The target was the bacterial ethanolamine utilization protein EutN.

Target sequence: MILAKVLGPVVATAKHPSFIGRTIYVVQPVDSQKKPTGKSFLALDNVQARKEDLVLVLREGNGCRQILKDDLAPVNALITGIVDQVD

Starting nanobody, numbered sequentially along the chain: QVQLVESGGGSVQAGGSLRLSCAASGSTSSIYGMGWFRQAPGKEREGVAALDTDDGDPYYADSVKGRFTVSLDNAKNTVYLQMNSLKPEDTALYYCAARDRDGNLYLIVEAYDYWGQGTQVTVSA

The predicted pose of the binder on its target:
Amino acid sequence: MILAKVLGPVVATAKHPSFIGRTIYVVQPVDSQKKPTGKSFLALDNVQARKEDLVLVLREGNGCRQILKDDLAPVNALITGIVDQVD
Amino acid sequence: QVQLVESGGGSVQAGGSLRLSCAASGSTSSIYGMGWFRQAPGKEREGVAALDTDDGDPYYADSVKGRFTVSLDNAKNTVYLQMNSLKPEDTALYYCAARDRDGNLYLIVEAYDYWGQGTQVTVSA
Repeated sequence: MILAKVLGPVVATAKHPSFIGRTIYVVQPVDSQKKPTGKSFLALDNVQARKEDLVLVLREGNGCRQILKDDLAPVNALITGIVDQVD
Repeated sequence: QVQLVESGGGSVQAGGSLRLSCAASGSTSSIYGMGWFRQAPGKEREGVAALDTDDGDPYYADSVKGRFTVSLDNAKNTVYLQMNSLKPEDTALYYCAARDRDGNLYLIVEAYDYWGQGTQVTVSA
């Protein structure tokens, strides 16, 4: 899993059933000092995260499908936790 | 810089088949995934089929279920779309797309960084 900051939602026209009722966020990977560590990417929310939250993102597609309980989900980035504080 | 060049479009009658190709060139070692999108006149661009470059597990839109097959030749950095049992509603400009980011959503336009110019597919009744 990686640490990231939620930058905000996207308006997606995707019609895949696995995305219905879930928010797609742009997330910025960060280190423990909250410094950017890579290029921003899209992740599917599973924890009701909000803009500016610090989150844990799973970037392993089979793990994402297991958590979603959806073997057909076309996703390899899932927000799995909200982090309250890092040192 | 990645350049994408589509080919294989054309006109076909309903029930026919076409095979699209998309060759990637440039800084291709950074490509994590490739896919096909399409846009019919007056409609938004929609995802058709996609896969990652290293594991090859494909994802398909429901509308092409069992009729289209995406595949990848990593040695040539070329993605293919085999389209069978074509219907008039498959008529669209088909775009190849590539992403240089890990951790993405396969059938979402916003997930892709590089786009081809498109190749027209026309299916007559």

Structures and outcomes alike were computed, not measured, so each effect on binding is a model's judgment of the interface.

The first variant, G103L in the binder's CDR3, scored below the starting design. The glycine had sat in light contact with target F41, L42, R59, N76 and A77, and with leucine there the model could not place the nanobody reliably. Glycine has no side chain and allows unusual backbone angles, so leucine may have crowded the site or disturbed the loop's shape.

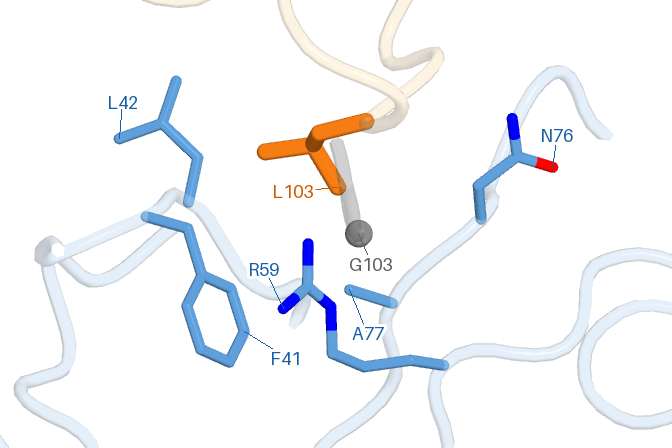
G103L beside target F41, L42, R59, N76 and A77, with the old side chain in gray, the new one in orange and the target's residues in blue. These views use one predicted model apiece and draw its polar contacts as dashes; some don't hold up in repeat predictions, and the text doesn't count them.

Pairing Y59W in CDR2 with D113S in CDR3 was predicted to weaken binding. Binder Y59 had hydrogen-bonded to target R65 and rested against R65, A73 and P74, whereas D113 had no lasting partner. No dependable pose emerged. Tryptophan's larger ring may have fitted poorly, although the two swaps could not be separated.

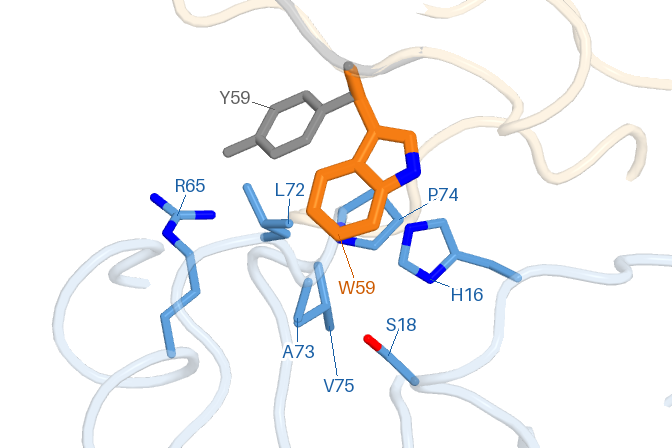
Y59W, laid onto the earlier design's pose, near target H16, R65, A73 and P74.

With N104H and L107S, both in CDR3, computed binding went down. Binder N104 had made backbone hydrogen bonds with target N76, while L107 had only grazed target A14. The variant's placement was uncertain, leaving open whether the bulkier histidine or the loss of a hydrophobic leucine mattered more.

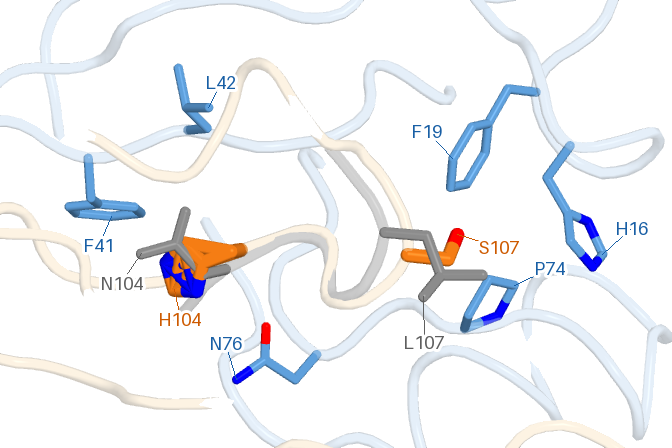
N104H and L107S near target F19, F41, L42, P74 and N76.

The variant carrying Y59I and N104W scored below the starting design and had no well-defined binding mode. It removed the binder's aromatic ring from target R65, A73 and P74, and put a very large side chain where the loop bonded to target N76. Either could plausibly have disrupted the fit.

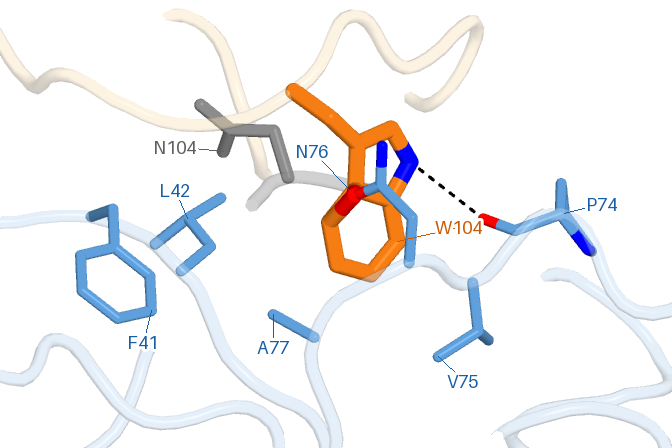
N104W among target F41, L42, P74, V75, N76 and A77.

G103S together with D113N was predicted to weaken binding, and the model did not settle on a pose. Binder D113 had made no regular contact with the target, while G103 lay beside target N76 and A77. Even a small side chain at 103 may have been unwelcome, though the lost charge at 113 could also have contributed.

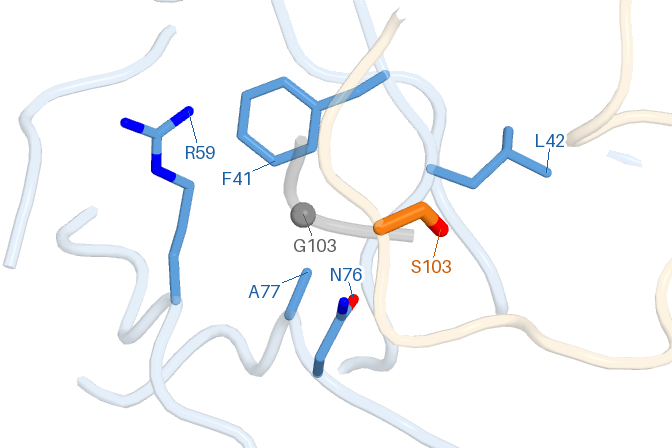
G103S, laid onto the earlier design's pose, with target F41, L42, R59, N76 and A77.

Computed binding went up with the CDR3 swaps Y106L and A111S, and this variant became the current lead. Leucine kept the tyrosine's backbone hydrogen bond and packing with target P74, but gave up its contacts with target N76. Serine at 111, like alanine, only brushed target L42. Elsewhere, binder E44 met target T13, Y59 reached target L72, and N104 bonded to the backbone of target L42. The smaller residue at 106 may have let the loop seat better, but neither swap was tested alone.

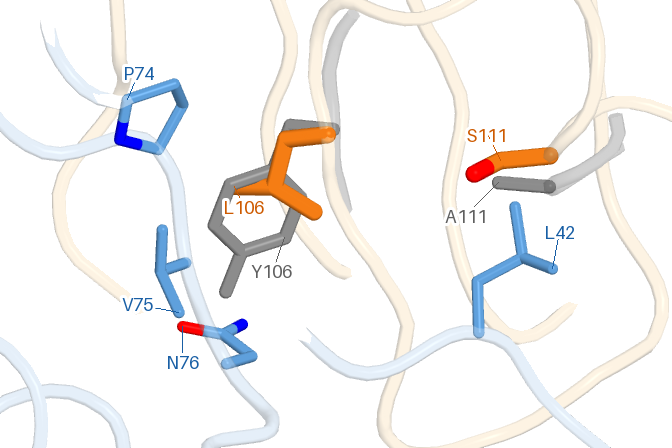
Y106L and A111S with target L42, P74, V75 and N76.

The combination of G103S and L105A scored far below the current lead and could not be positioned with confidence. Binder L105 had nestled among target F19, I24, L42, A43 and V75, a hydrophobic patch that alanine would be too short to fill. That was a likely cost, although the variant also lost the glycine at 103.

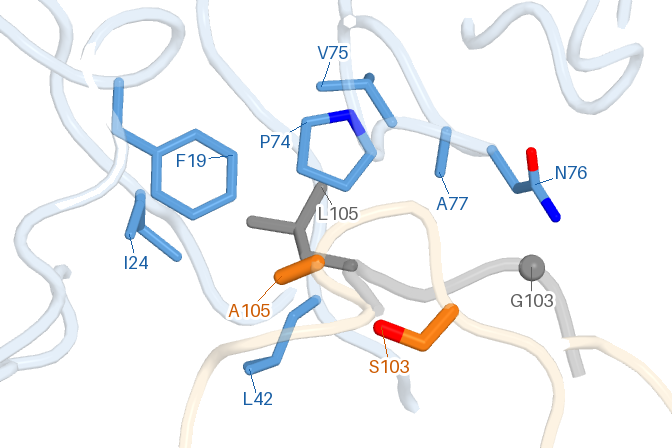
L105A and G103S, laid onto the earlier design's pose, near target F19, I24, L42, V75 and N76.

L106I with S111Y was predicted to weaken binding greatly, leaving no trustworthy pose. Binder L106 had held target P74 through both backbone and side chain, and S111 had lain at the edge of target L42. Isoleucine branches next to the backbone and tyrosine is far larger than serine, so either might have distorted the loop.

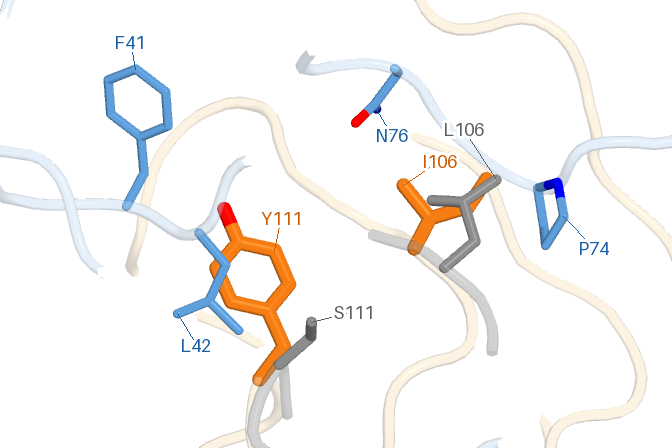
L106I and S111Y near target F41, L42, P74 and N76.

When G103S was combined with L106F, computed binding fell sharply and the nanobody's position became uncertain. The variant added a side chain near target R59, N76 and A77 and returned an aromatic ring to the position facing target P74. The starting design had accommodated tyrosine there, which cast more suspicion on the serine without isolating it.

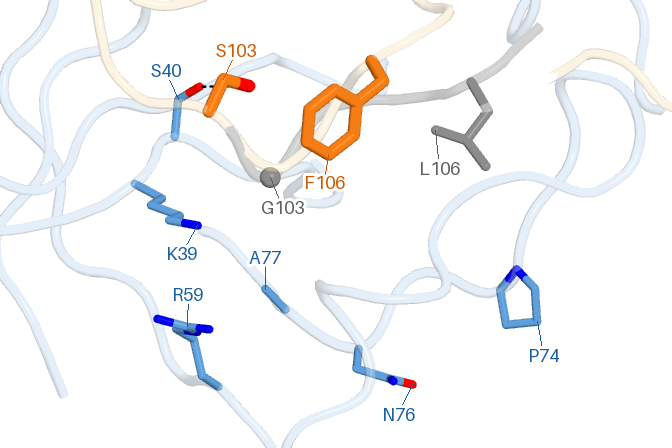
G103S and L106F with target R59, P74, N76 and A77.

A variant with G103H and S111G scored far below the current lead, also without a reliable pose. The original residues had made only faint contacts, G103 with target R59, N76 and A77, and S111 with target L42. Every replacement of G103 had lowered the prediction, suggesting that the glycine mattered for space or loop geometry.

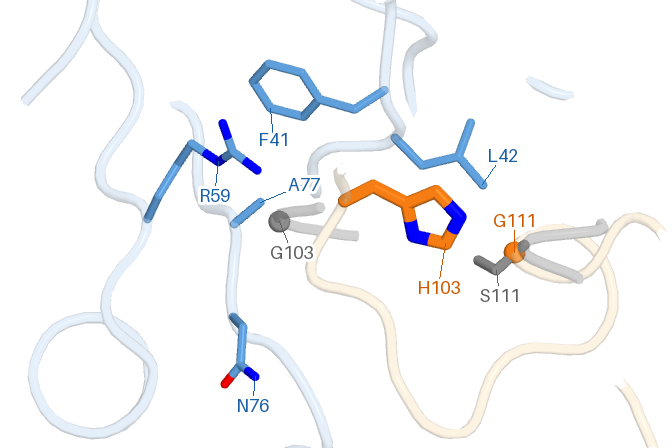
G103H and S111G near target F41, L42, R59, N76 and A77.

The single CDR3 swap I108V was predicted to strengthen binding and was carried forward. In the current lead, isoleucine had leaned on target A14, whereas valine lay against target F19 and L42. Binder R101 gained a hydrogen bond to the backbone of target S40, and L105 lost touch with target A43. Being one carbon smaller, valine apparently fitted closer to the hydrophobic patch.

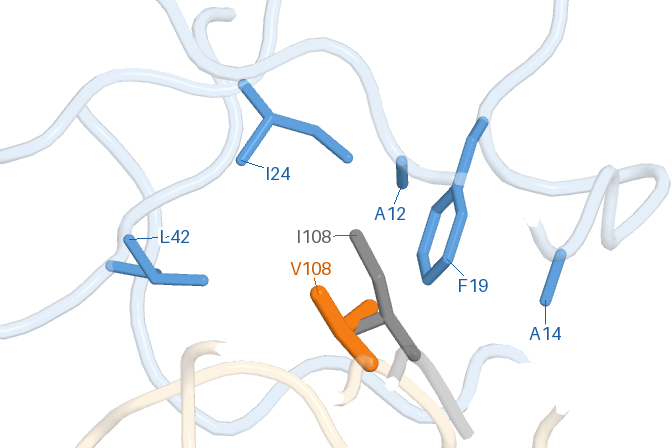
I108V with target A12, A14, F19, I24 and L42.

With P58T in CDR2 and N104G in CDR3, computed binding went up, giving a new lead. Neither residue at 58 engaged the target consistently. Glycine at 104 lost the asparagine's packing on target F41 and L42 and its side-chain hydrogen bond, but kept the backbone bonds to target L42, N76 and A77. Binder D102 gained a salt bridge to target R59, and E110 settled against target L42. Position 104 thus seemed to work through its backbone, consistent with the poorer histidine and tryptophan variants, although P58T may have shared in the gain.

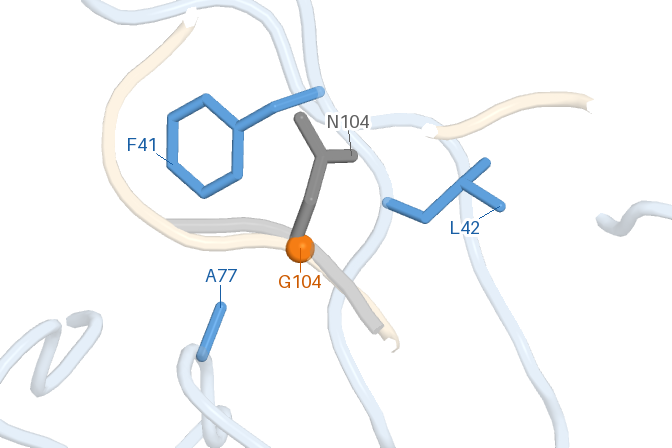
N104G beside target F41, L42 and A77.

The variant combining Y59F with the CDR3 swap E110Q scored above the current lead and replaced it. Phenylalanine preserved the packing on target R65, A73 and P74 without the tyrosine's hydrogen bond, and binder D57 now formed a salt bridge with R65. Glutamine at 110 only skimmed target V10, V11 and L42, and binder L105 lost its contact with L42. The ring at 59 evidently did not need a hydroxyl, but the gain could not be assigned to either swap.

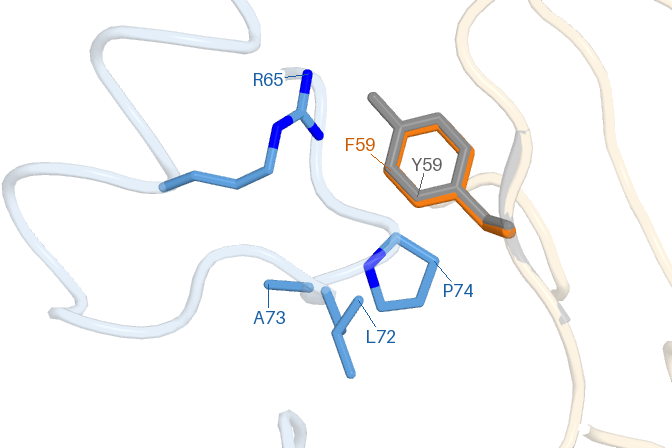
Y59F against target R65, L72, A73 and P74.

D102E in CDR3 scored about level with the current lead, which was retained. Glutamate lay against target R59 and formed a salt bridge with it, just as aspartate had. The flexible arginine presumably accommodated either length of acidic side chain.

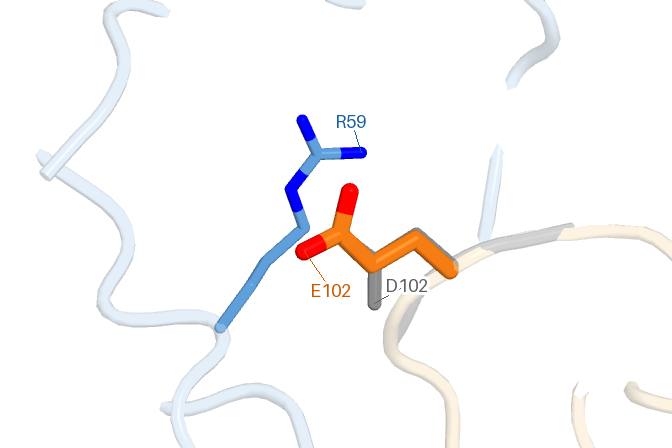
D102E beside target R59.

D57E in CDR2, paired with S111A, was predicted to weaken binding substantially. The longer glutamate lost the salt bridge to target R65 and only brushed N62 and R65, while position 111 remained marginal to target L42. Binder Y60 and G104 lost backbone bonds to target H16 and L42, respectively, despite new packing by R101 and L105. Chain length may have mattered more at 57 than at 102, though the serine's removal could also have been responsible.

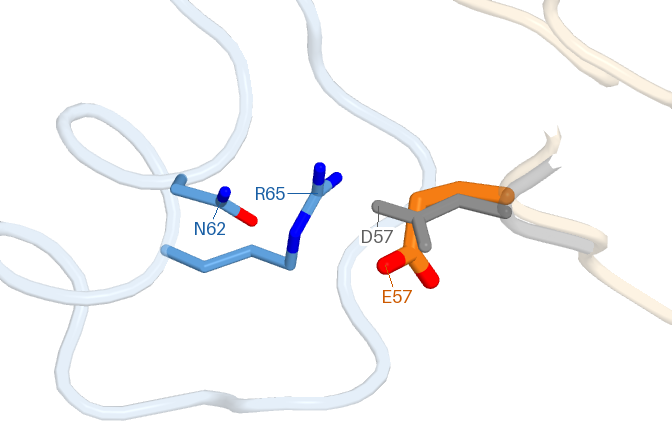
D57E near target N62 and R65.

Computed binding went down with D52S in CDR2 and L107Q in CDR3. Serine still hydrogen-bonded to target N76, and glutamine still lay against target P74. The losses came elsewhere, between binder Y60 and target H16 and between binder D62 and target P17, while D100 and R101 gained contacts with target K39 and F41. This suggested a small shift of the nanobody, but the contacts did not identify its cause.

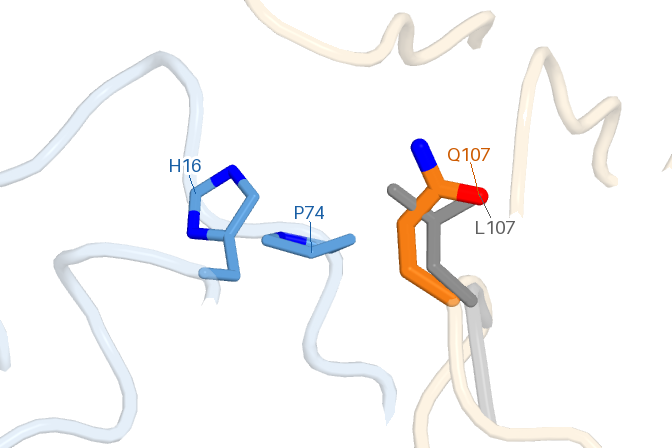
L107Q with target H16 and P74.

D52E with L107A scored below the current lead. Glutamate kept the bond to target N76 and added packing there, and alanine still touched target P74. However, binder F59 left target R65 and A73 for H16, Y60 lost its bond to H16, and D55 came close to the like-charged target E60. Leucine's bulk at 107 may have helped to position CDR2, although it was never replaced on its own.

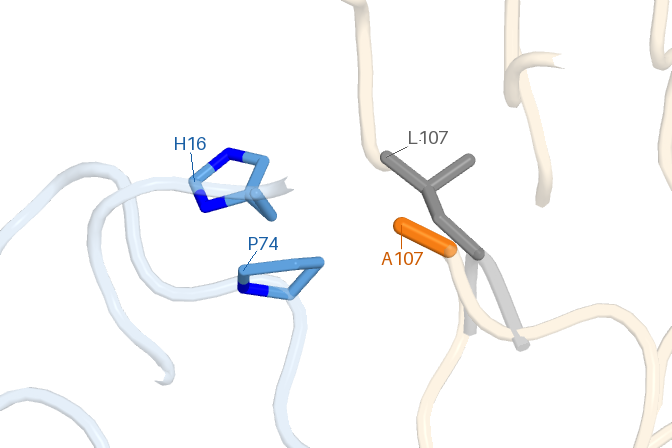
L107A with target H16 and P74.

The CDR3 swaps R101F and L106I sent computed binding steeply down. Arginine had lain along target K39 and bonded to the backbone of target S40, whereas phenylalanine turned to target F41 and R59. Binder D102 traded its salt bridge with R59 for a backbone bond, and G104 lost its bond to target L42, although D113 gained a salt bridge to target K39. Isoleucine reproduced leucine's contacts with target P74 and N76. The contacts therefore pointed toward R101F, though both variants containing L106I had fared poorly.

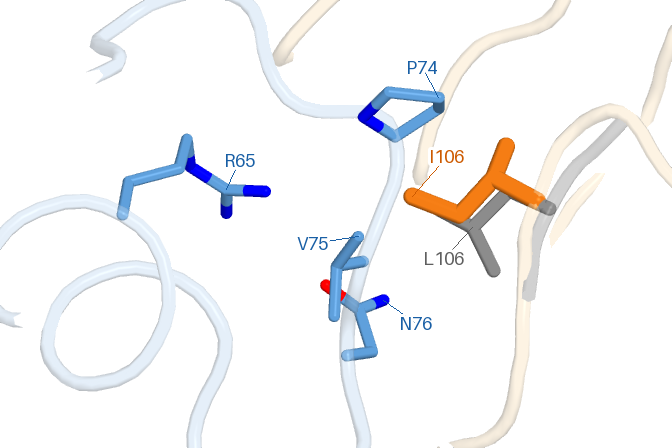
L106I with target R65, P74, V75 and N76.

G33A in CDR1 was predicted to strengthen binding and became the current lead. Neither glycine nor alanine made sustained contact with the target. Nevertheless, binder R99 gained a hydrogen bond to target N76, D102 added a backbone bond to target R59, and L105 regained target L42. The effect was presumably indirect, with the added methyl group steadying the structure that supported CDR3.

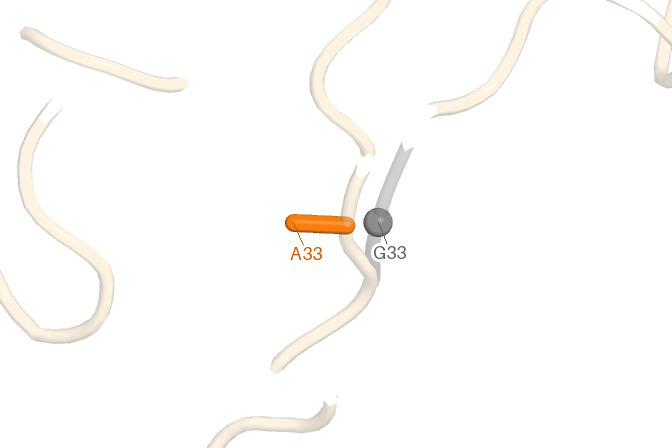
G33A, with no target residue close enough to be drawn.

This variant was the best overall, scoring far above the starting design with a confidently predicted interface. It carried G33A, P58T, Y59F, N104G, Y106L, I108V, E110Q and A111S.

Final sequence: QVQLVESGGGSVQAGGSLRLSCAASGSTSSIYAMGWFRQAPGKEREGVAALDTDDGDTFYADSVKGRFTVSLDNAKNTVYLQMNSLKPEDTALYYCAARDRDGGLLLVVQSYDYWGQGTQVTVSA

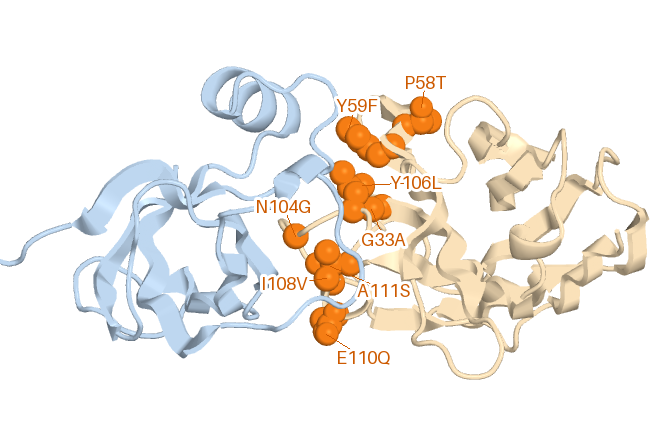
The whole final complex, with the target in pale blue, the binder in pale orange and the side chains that differ from the start as orange spheres.

The predictions favored a binder whose CDR3 lay close against the target. Glycine suited binder positions 103 and 104, the latter bonding through its backbone to target L42, N76 and A77. Medium-sized aliphatic side chains carried the hydrophobic contact: L105 on target F19, I24, L42 and V75, V108 on F19 and L42, and L106 and L107 on P74. In CDR2, a phenyl ring at 59 covered target R65, L72, A73 and P74.

Around this core, the predictions favored acidic residues facing the target's basic ones, with binder D57 opposite R65, D100 opposite K39, and either aspartate or glutamate at 102 opposite R59. Binder R99 and R101 supplied hydrogen bonds to target N76 and S40, and alanine at 33 appeared to help from behind the interface.

The clearest thing to avoid was a side chain at 103. On the weaker evidence of paired swaps, the predictions also disfavored bulk at 104, smaller or polar replacements for L105 and L107, isoleucine or phenylalanine at 106, tryptophan or isoleucine at 59, a longer acid at 57, and replacement of D52, R101 or S111.